# Nanobody designs against an Oligoflexus DUF2288 family protein

Target, a DUF2288 family protein from Oligoflexus: MSQNPELELRPKLAAEVDIAPWSALVRHFAFGRVYVVRPPWDILDAALALHRDDKAAVQEAMTQKRLEQPHDEEVQAWVTTNANFDVLVISPFVLIQVQNDRQT

Starting nanobody, numbered sequentially along the chain: QVQLVESGGGLVRPGGSLRLSCAASGSTSGISIMGWYRQAPGKQRELVARIGRYGFANYADSVKGRFTISRDNAKNAVYLQMNSLKPEDTAVYYCNALDYSSGRINYWGQGTQVTVSS

A model of the two together, with the target as the first chain:
């Protein structure tokens, strides 16, 4: 039986991950709330660091480009394709992660 | 641990329809996104459709307008209605469930064969 609150938190947040197209995210992006999660992090790694207010982990992730605001070039591509993302909200942040359509 | 069981594959003529079903069992509370992938001989497995808990779906361009994904959250089941089938839709279709509870884990079914042939 687990007594660690973080072990119980991860499954609860995992169930809230959903899909959204870029068109549903544009307003949040305009307010600077959208953050892209990049490997090796998954979207829950970011969510937990933000939920904990783990400033050191978040700063390290930003330095290593594992967590960052979208670049202008990729946003323009996403607008064109109306790309789809795994999405998780940790208010006020909207976390997104790009999915590979060809999975092996 | 999650088990996925597909059904509904088969042989059909061009222009025909099939409906695939997939049921998830086991420790399903962490599943967020379900979907269908397919793999034709000699090709990489490719996305067909994905659907979230609230019904928002995305589709591969090659199936838009012909295939519809749907989901029953109470049954942990996902369905793929395939209309206007073409020979190029011939593949093994795999059910997928995505679970972030213990890292990012994709669960896969065994696959069901869909053959579209004259």
């Amino acid at each position: 039986m687990s007594q660690n609150p973080e072990l119980e938190l991860r499954p609860k947040l995992a169930a809230e991950v959903d899909i959204a197209p870029w068109s549903a995210l544009v307003r949040h992006f305009a307010f600077g709330r959208v953050y892209v999660v990049r490997p090796p992090w998954d979207i829950l790694d970011a969510a937990l660091a933000l939920h904990r207010d783990d400033k050191a982990a978040v700063q390290e992730a930003m330095t290593q480009k594992r967590l960052e605001q979208p670049h202008d070039e990729e946003v323009q591509a996403w607008v064109t394709t109306n790309a789809n993302f795994d999405v998780l909200v940790i208010s006020p942040f909207v976390l997104i992660q790009v999915q590979n359509d060809r999975q092996t | 641990q999650v088990q996925l069981v597909e059904s509904g594959g088969g042989l059909v003529r061009p222009g025909g329809s099939l409906r695939l079903s997939c049921a998830a069992s086991g420790s399903t509370s962490g599943i967020s996104i379900m979907g269908w992938y397919r793999q034709a001989p000699g090709k990489q497995r490719e996305l067909v459709a994905r659907i979230g808990r609230y019904g928002f779906a995305n589709y591969a361009d090659s199936v838009k307008g012909r295939f519809t994904i749907s989901r029953d959250n109470a049954k942990n089941a996902v369905y793929l209605q395939m209309n206007s089938l073409k020979p190029e839709d011939t593949a093994v279709y795999y059910c997928n469930a995505l679970d972030y509870s213990s890292g990012r884990i994709n669960y896969w079914g065994q696959g069901t064969q869909v053959t579209v042939s004259s």

All structures and outcomes here are computational predictions, and none has been tested experimentally.

## Ser32Gly

Ser32Gly, in CDR1, outperforms the starting design in silico and is carried forward. The serine rests against the target's Ala15 and Val17, whereas glycine only grazes these residues and Ala14. The neighbouring binder residue, Ile33, gains contact with Val17. Removing the side chain may let the loop settle closer to the target.

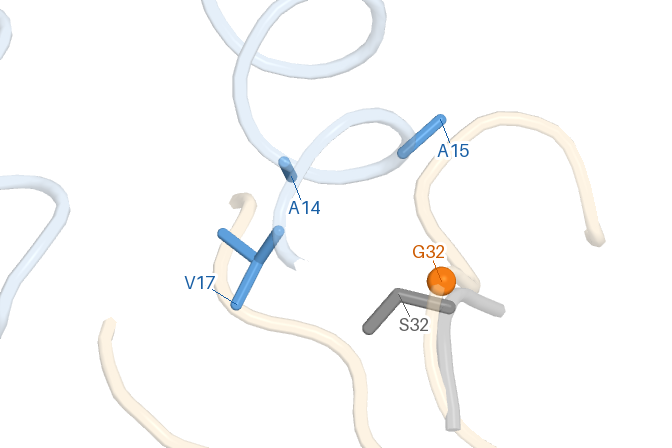
Ser32Gly beside target Ala14, Ala15 and Val17, with the old side chain in gray, the new one in orange and target residues in blue. Dashes in these pictures mark polar contacts in a single prediction; the discussion ignores those that don't recur across predictions.

## Leu98Phe

Leu98Phe, in CDR3, is predicted to destabilize the complex severely. Leucine lies just within reach of the target's Asp86, while phenylalanine meets the target's Arg102 instead. The binder's Ser101 also gains contact with target Arg10. These added contacts do not explain the loss, though the larger ring may be hard to accommodate at the base of the loop.

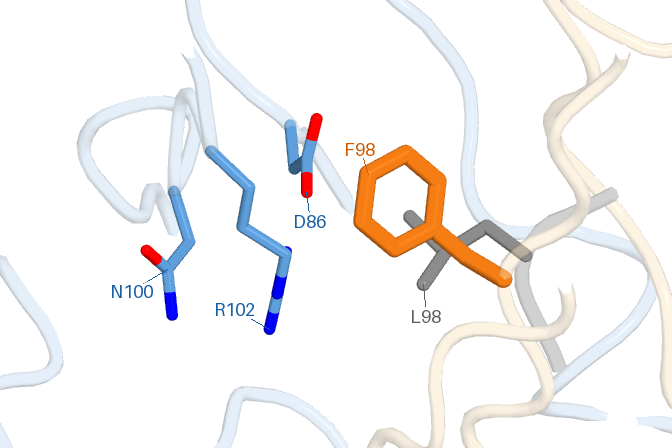
Leu98Phe with target Asp86, Asn100 and Arg102.

## Arg53Ser

With Arg53Ser in CDR2, computed binding goes down. Arginine lies against the target's Ala15. Serine hydrogen-bonds to that residue's backbone, and the binder's Tyr54 picks up contact with target Asp18. The new interactions apparently fail to make up for the long, flexible arginine side chain.

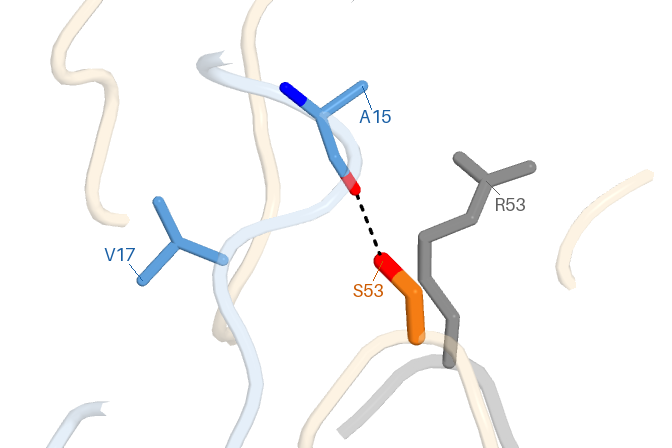
Arg53Ser with target Ala15 and Val17.

## Gly30Leu

Gly30Leu, in CDR1, underperforms the best design so far in silico. Glycine skims the target helix at Pro11, Ala14 and Ala15, while leucine makes firmer contact with Pro11 alone. Leucine against proline is a reasonable hydrophobic pairing, so the cost may come from added bulk or the loss of glycine's backbone freedom.

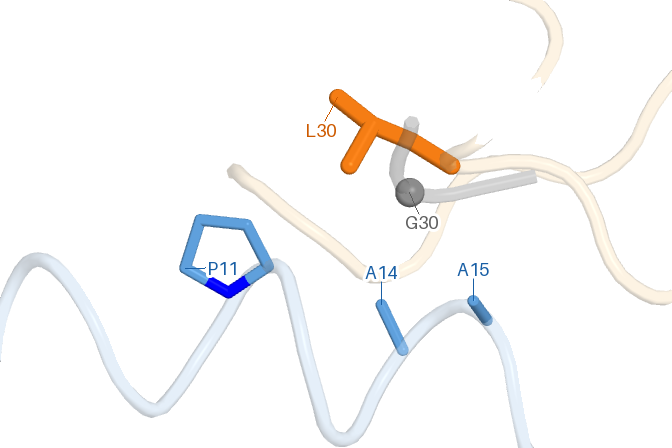
Gly30Leu with target Pro11, Ala14 and Ala15.

## Ile33Val

Shortening this CDR1 side chain with Ile33Val is predicted to diminish binding. Isoleucine spans the target's Val17, Asp18 and Ile19, where a loop runs into a strand. Valine keeps Asp18 and Ile19 but no longer reaches Val17. This is the contact that appeared with Gly32, which suggests that isoleucine's extra carbon provides useful hydrophobic packing.

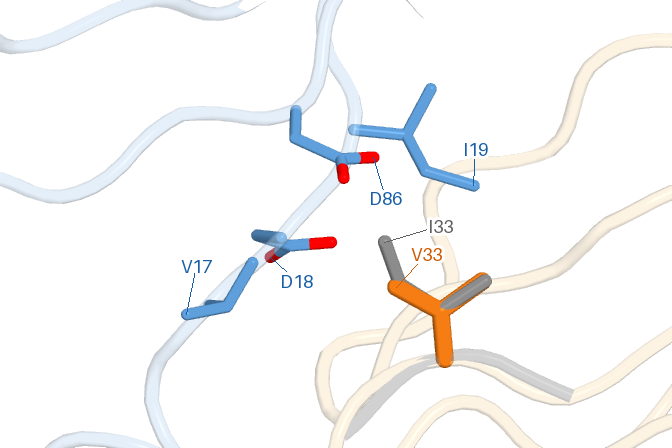
Ile33Val with target Val17, Asp18, Ile19 and Asp86.

## Arg104Tyr

Arg104Tyr, in CDR3, is predicted to be harmful. Arginine lies against the target's Asp42 and hydrogen-bonds to it through the binder backbone. It also forms a salt bridge with target Asp86 and a hydrogen bond with target Gln103. Tyrosine trades all of this for a hydrogen bond to target Gln99. Any of the lost interactions could matter, and this design alone cannot separate them.

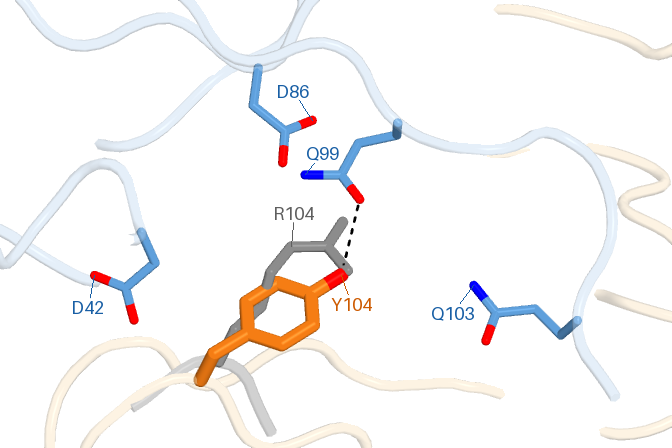
Arg104Tyr with target Asp42, Asp86, Gln99 and Gln103.

## Gly32Arg

Computed binding drops sharply with Gly32Arg. Glycine sits lightly against the target's Ala14, Ala15 and Val17, but with arginine the complex cannot be modelled reliably, so there are no new contacts to interpret. A long, charged side chain plausibly has no room against this small nonpolar patch.

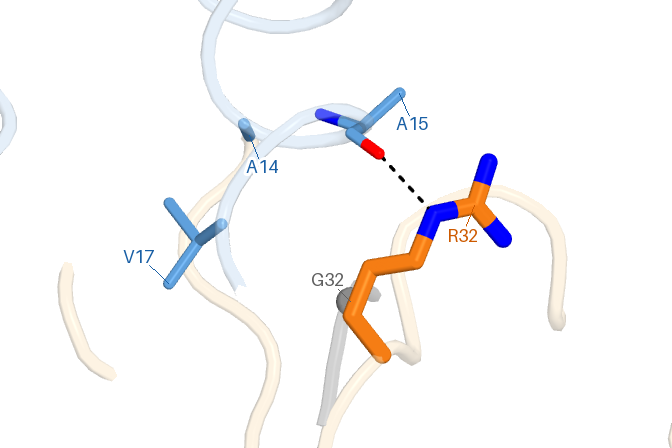
Gly32Arg with target Ala14, Ala15 and Val17.

## Tyr100Leu

Tyr100Leu, in CDR3, underperforms the best design so far by a wide margin in silico. Tyrosine nestles among the target's Ala14, Val17, Asp42, Ile43, Leu44 and Asp86, and hydrogen-bonds to Asp86. The leucine design has no dependable predicted placement. Leucine retains hydrophobic character but lacks the ring and hydroxyl, which probably let tyrosine serve both the nonpolar and acidic parts of this site.

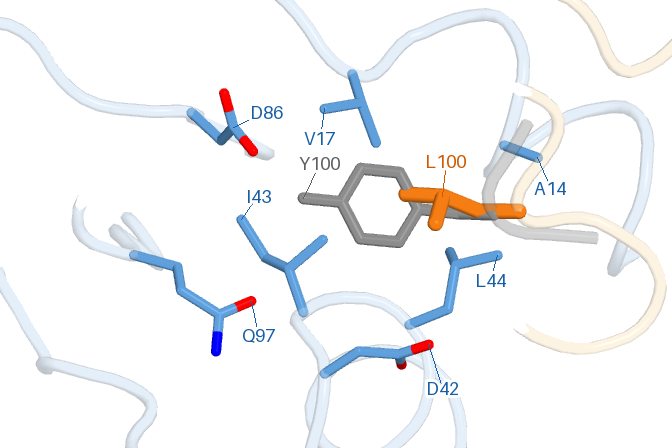
Tyr100Leu with target Ala14, Val17, Asp42, Ile43, Leu44, Asp86 and Gln97.

## Arg50Tyr

Arg50Tyr, in CDR2, is predicted to diminish binding greatly. Arginine forms a salt bridge with the target's Asp86 and lies alongside its Gln99. With tyrosine, the position of the nanobody on the target becomes uncertain. Both the missing positive charge and the rigid ring could be responsible.

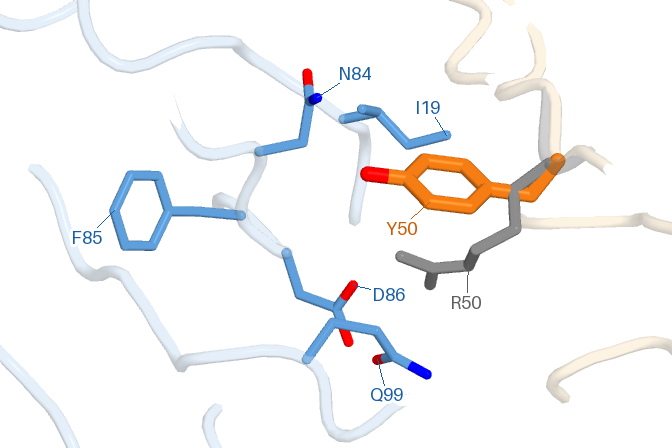
Arg50Tyr laid onto the earlier design's pose, with target Ile19, Asn84, Phe85, Asp86 and Gln99.

## Arg50Asn

Arg50Asn is also predicted to be very harmful. Asparagine is polar, but it is short and neutral and cannot reproduce the salt bridge to target Asp86. Again no trustworthy arrangement of the complex emerges. Since a small replacement fares as poorly as a bulky one, the likely requirement is arginine's combination of charge and reach.

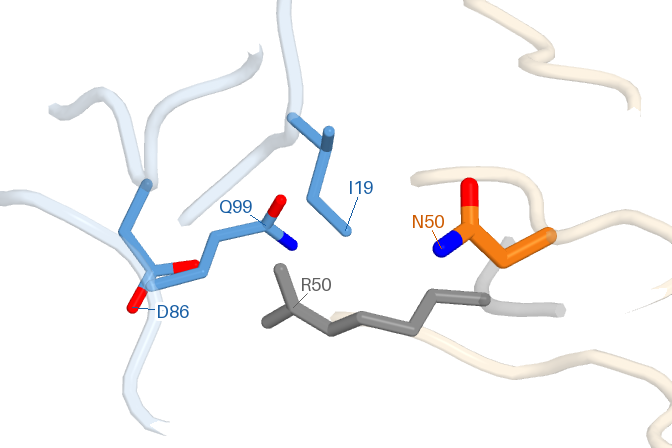
Arg50Asn with target Ile19, Asp86 and Gln99.

## Tyr100Ile

Tyr100Ile is predicted to destabilize the complex strongly. Isoleucine keeps tyrosine's contacts with the target's Ala14, Val17 and Leu44, but loses Asp42, Ile43 and Asp86, including the hydrogen bond. Elsewhere, the binder's Ile33 loses target Val17, and its Tyr54 comes to rest against target Glu16. Together with the leucine result, this suggests that an aliphatic side chain fills only part of the site. Neither edit separates the value of the ring from that of the hydroxyl.

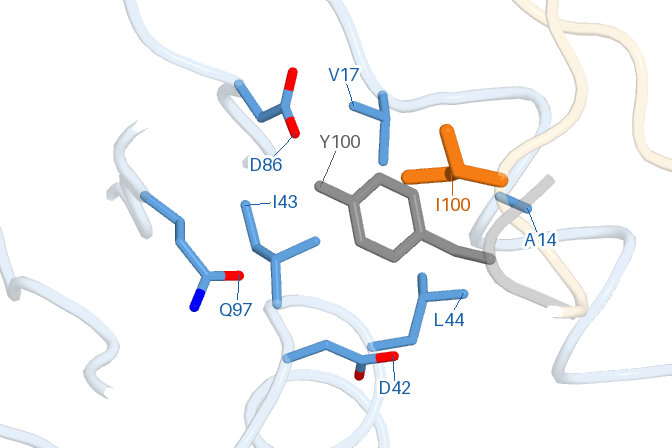
Tyr100Ile with target Ala14, Val17, Asp42, Ile43, Leu44, Asp86 and Gln97.

## Arg104Met

Arg104Met is predicted to be harmless but brings no gain, so arginine stays. Methionine gives up the salt bridge to target Asp86, the hydrogen bond to target Gln103 and the packing against target Asp42. It keeps the backbone hydrogen bond to Asp42, which tyrosine lost. The charge therefore seems dispensable here, and what matters may be a flexible side chain that leaves the backbone in place. Binder Arg50 and Arg104 both pair with Asp86, yet only Arg50 appears indispensable.

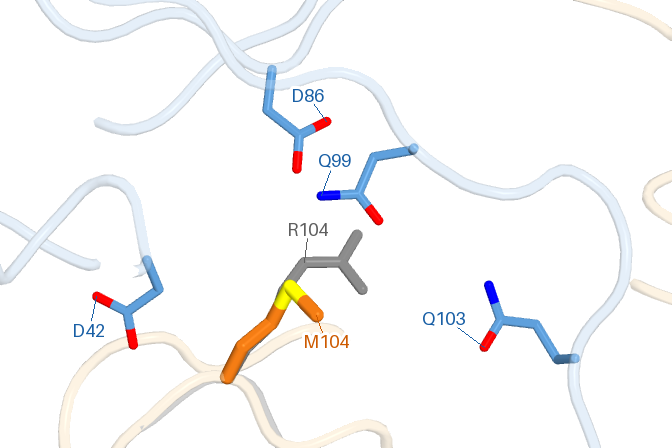
Arg104Met with target Asp42, Asp86, Gln99 and Gln103.

## Gly32Asn

With Gly32Asn, computed binding falls steeply. In place of glycine's light touch, asparagine presses against the target's Ala15 and hydrogen-bonds to the backbone of Ala15 and Val17. However, the binder's Ile33 loses its contact with Val17. Serine, arginine and asparagine all trail glycine, consistent with a side chain here obstructing a close fit even when it makes hydrogen bonds of its own.

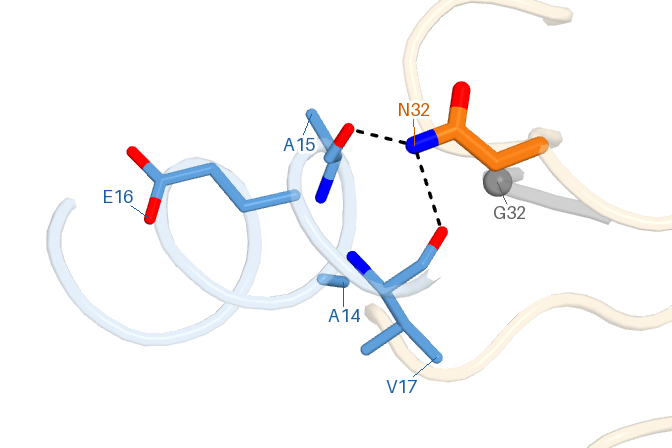
Gly32Asn with target Ala14, Ala15, Glu16 and Val17.

## Tyr54Ser

Tyr54Ser, in CDR2, is predicted to boost binding, and it joins Gly32 in the best design so far. Tyrosine hydrogen-bonds to the target's Glu16. Serine instead engages target Asp18 through both its backbone and its side chain. A short polar residue probably lets the loop approach this strand closely, securing it better than a bond at the tip of a long side chain.

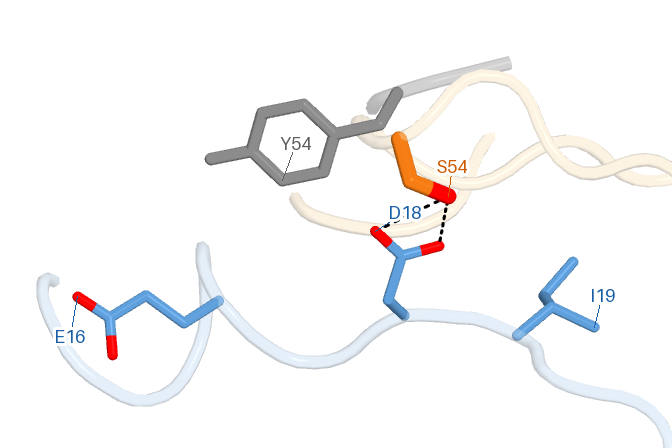
Tyr54Ser with target Glu16, Asp18 and Ile19.

## Arg53Tyr

Arg53Tyr underperforms the new best design badly in silico. With Ser54 present, arginine hydrogen-bonds to the backbone of target Ala15, and its own backbone bonds to target Asp18. Tyrosine loses both bonds and only brushes Ala15, Val17 and Asp18. As serine also fell short here, the position seems to favor arginine's length and flexibility over either a small hydroxyl side chain or an aromatic one.

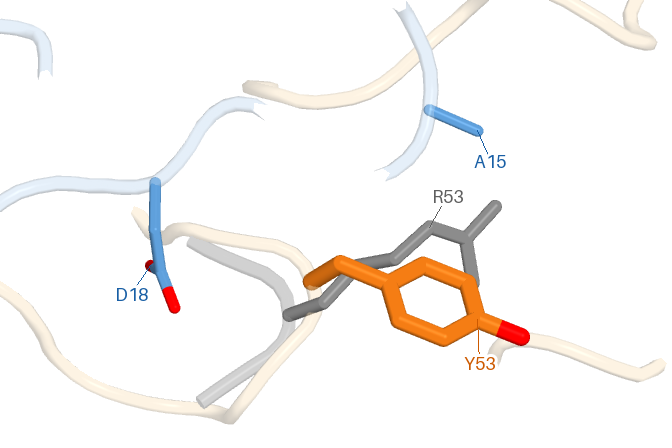
Arg53Tyr with target Ala15 and Asp18.

## Ser102Tyr

Ser102Tyr, in CDR3, is predicted to stabilize the complex and is kept alongside Gly32 and Ser54. Serine hardly reaches the target's helical Arg10, whereas tyrosine lies against it. An aromatic ring suits arginine, offering a broad surface and possibly a cation–π interaction. The binder's Tyr100 also gains packing with target Asp86, and framework Trp108 with target Thr104, so some of the benefit may be indirect.

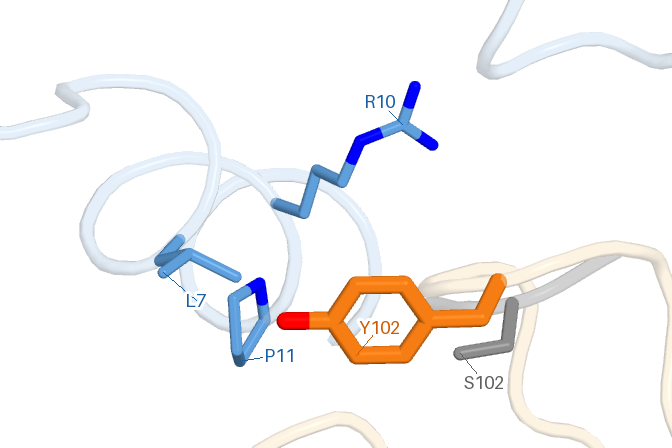
Ser102Tyr with target Leu7, Arg10 and Pro11.

## Tyr102Thr

Computed binding goes down with Tyr102Thr. Threonine makes no lasting contact with the target, giving up tyrosine's hold on Arg10, and the binder's Tyr100 loses its packing with target Asp86. A new hydrogen bond from framework Gln44 to target Arg102 does not compensate. Like serine, threonine appears too short to cover Arg10.

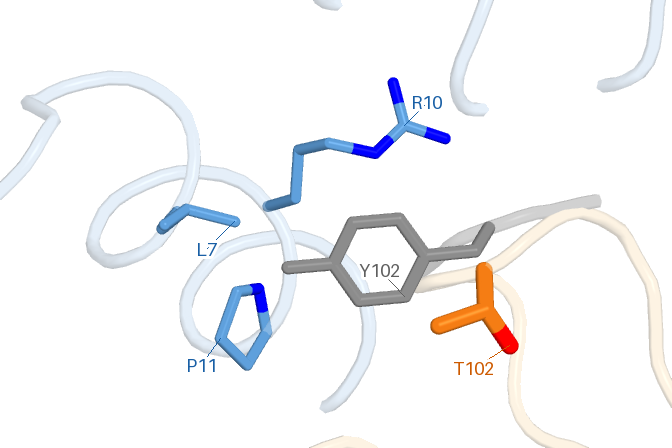
Tyr102Thr with target Leu7, Arg10 and Pro11.

## Gly30Glu

Gly30Glu is predicted to be highly harmful. Glycine skims the target's Pro11, Ala14 and Ala15, but glutamate retains only a faint contact with Ala15. CDR3 contacts shift too: the binder's Ser101 moves from target Arg10 to Pro11, while its Tyr100 takes over the backbone hydrogen bond to Arg10 and loses packing with Asp86. Binder Arg50 gains contact with target Ile19. As with leucine, adding a side chain may disturb the fit against the helix, and a charge beside this nonpolar patch could add to the cost.

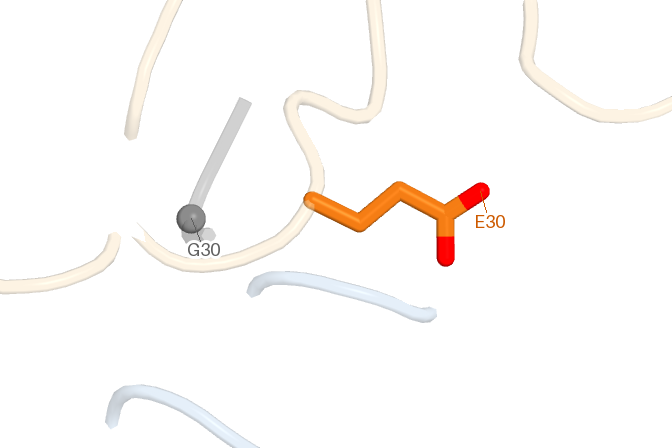
Gly30Glu, with the old binder laid onto the new pose and no target residue close enough to be drawn.

## The final design and what the target favors

The best design overall carries Ser32Gly, Tyr54Ser and Ser102Tyr. It far outperforms the starting nanobody in silico, and its interface is predicted with confidence.

Final sequence: QVQLVESGGGLVRPGGSLRLSCAASGSTSGIGIMGWYRQAPGKQRELVARIGRSGFANYADSVKGRFTISRDNAKNAVYLQMNSLKPEDTAVYYCNALDYSYGRINYWGQGTQVTVSS

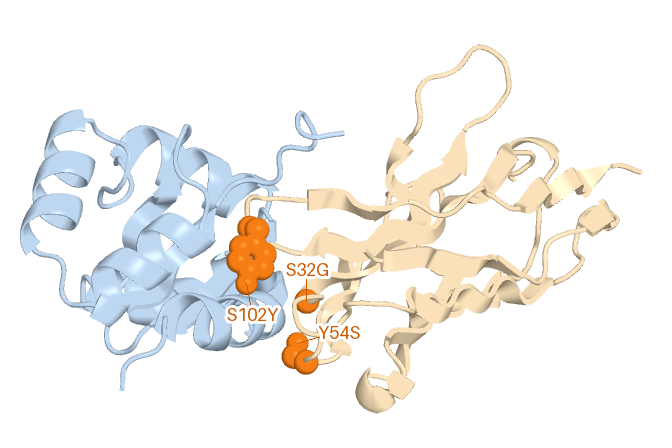
The whole final complex, with the target in pale blue, the binder in pale orange and side chains that differ from the start as orange spheres.

The predictions favor two main anchors on the binder, both directed at target Asp86. Arg50 supplies a long, positively charged partner, and Tyr100 supplies a hydrogen bond while its ring covers the neighbouring surface around Ala14, Val17 and Ile43. Neutral replacements at 50 and aliphatic ones at 100 carry large predicted penalties.

Along the target's Ala15 to Ile19 stretch, the predictions favor isoleucine at binder position 33 to reach Val17, arginine at 53 to bond with Ala15 and Asp18, and a small serine at 54 to bond with Asp18. Binder Phe56 and Asn58 extend the interface to target Pro21 and Asn84, but remain untested. Target Arg10 is best met by tyrosine at binder position 102. At 104, arginine and methionine serve about equally, and both preserve the backbone bond to target Asp42.

The predictions argue against side chains at binder positions 30 and 32, where glycine does best, and against aromatic rings at 53, 98 and 104. New contacts are not enough on this target: they tend to pay off in silico only when the neighbouring loops keep their close fit.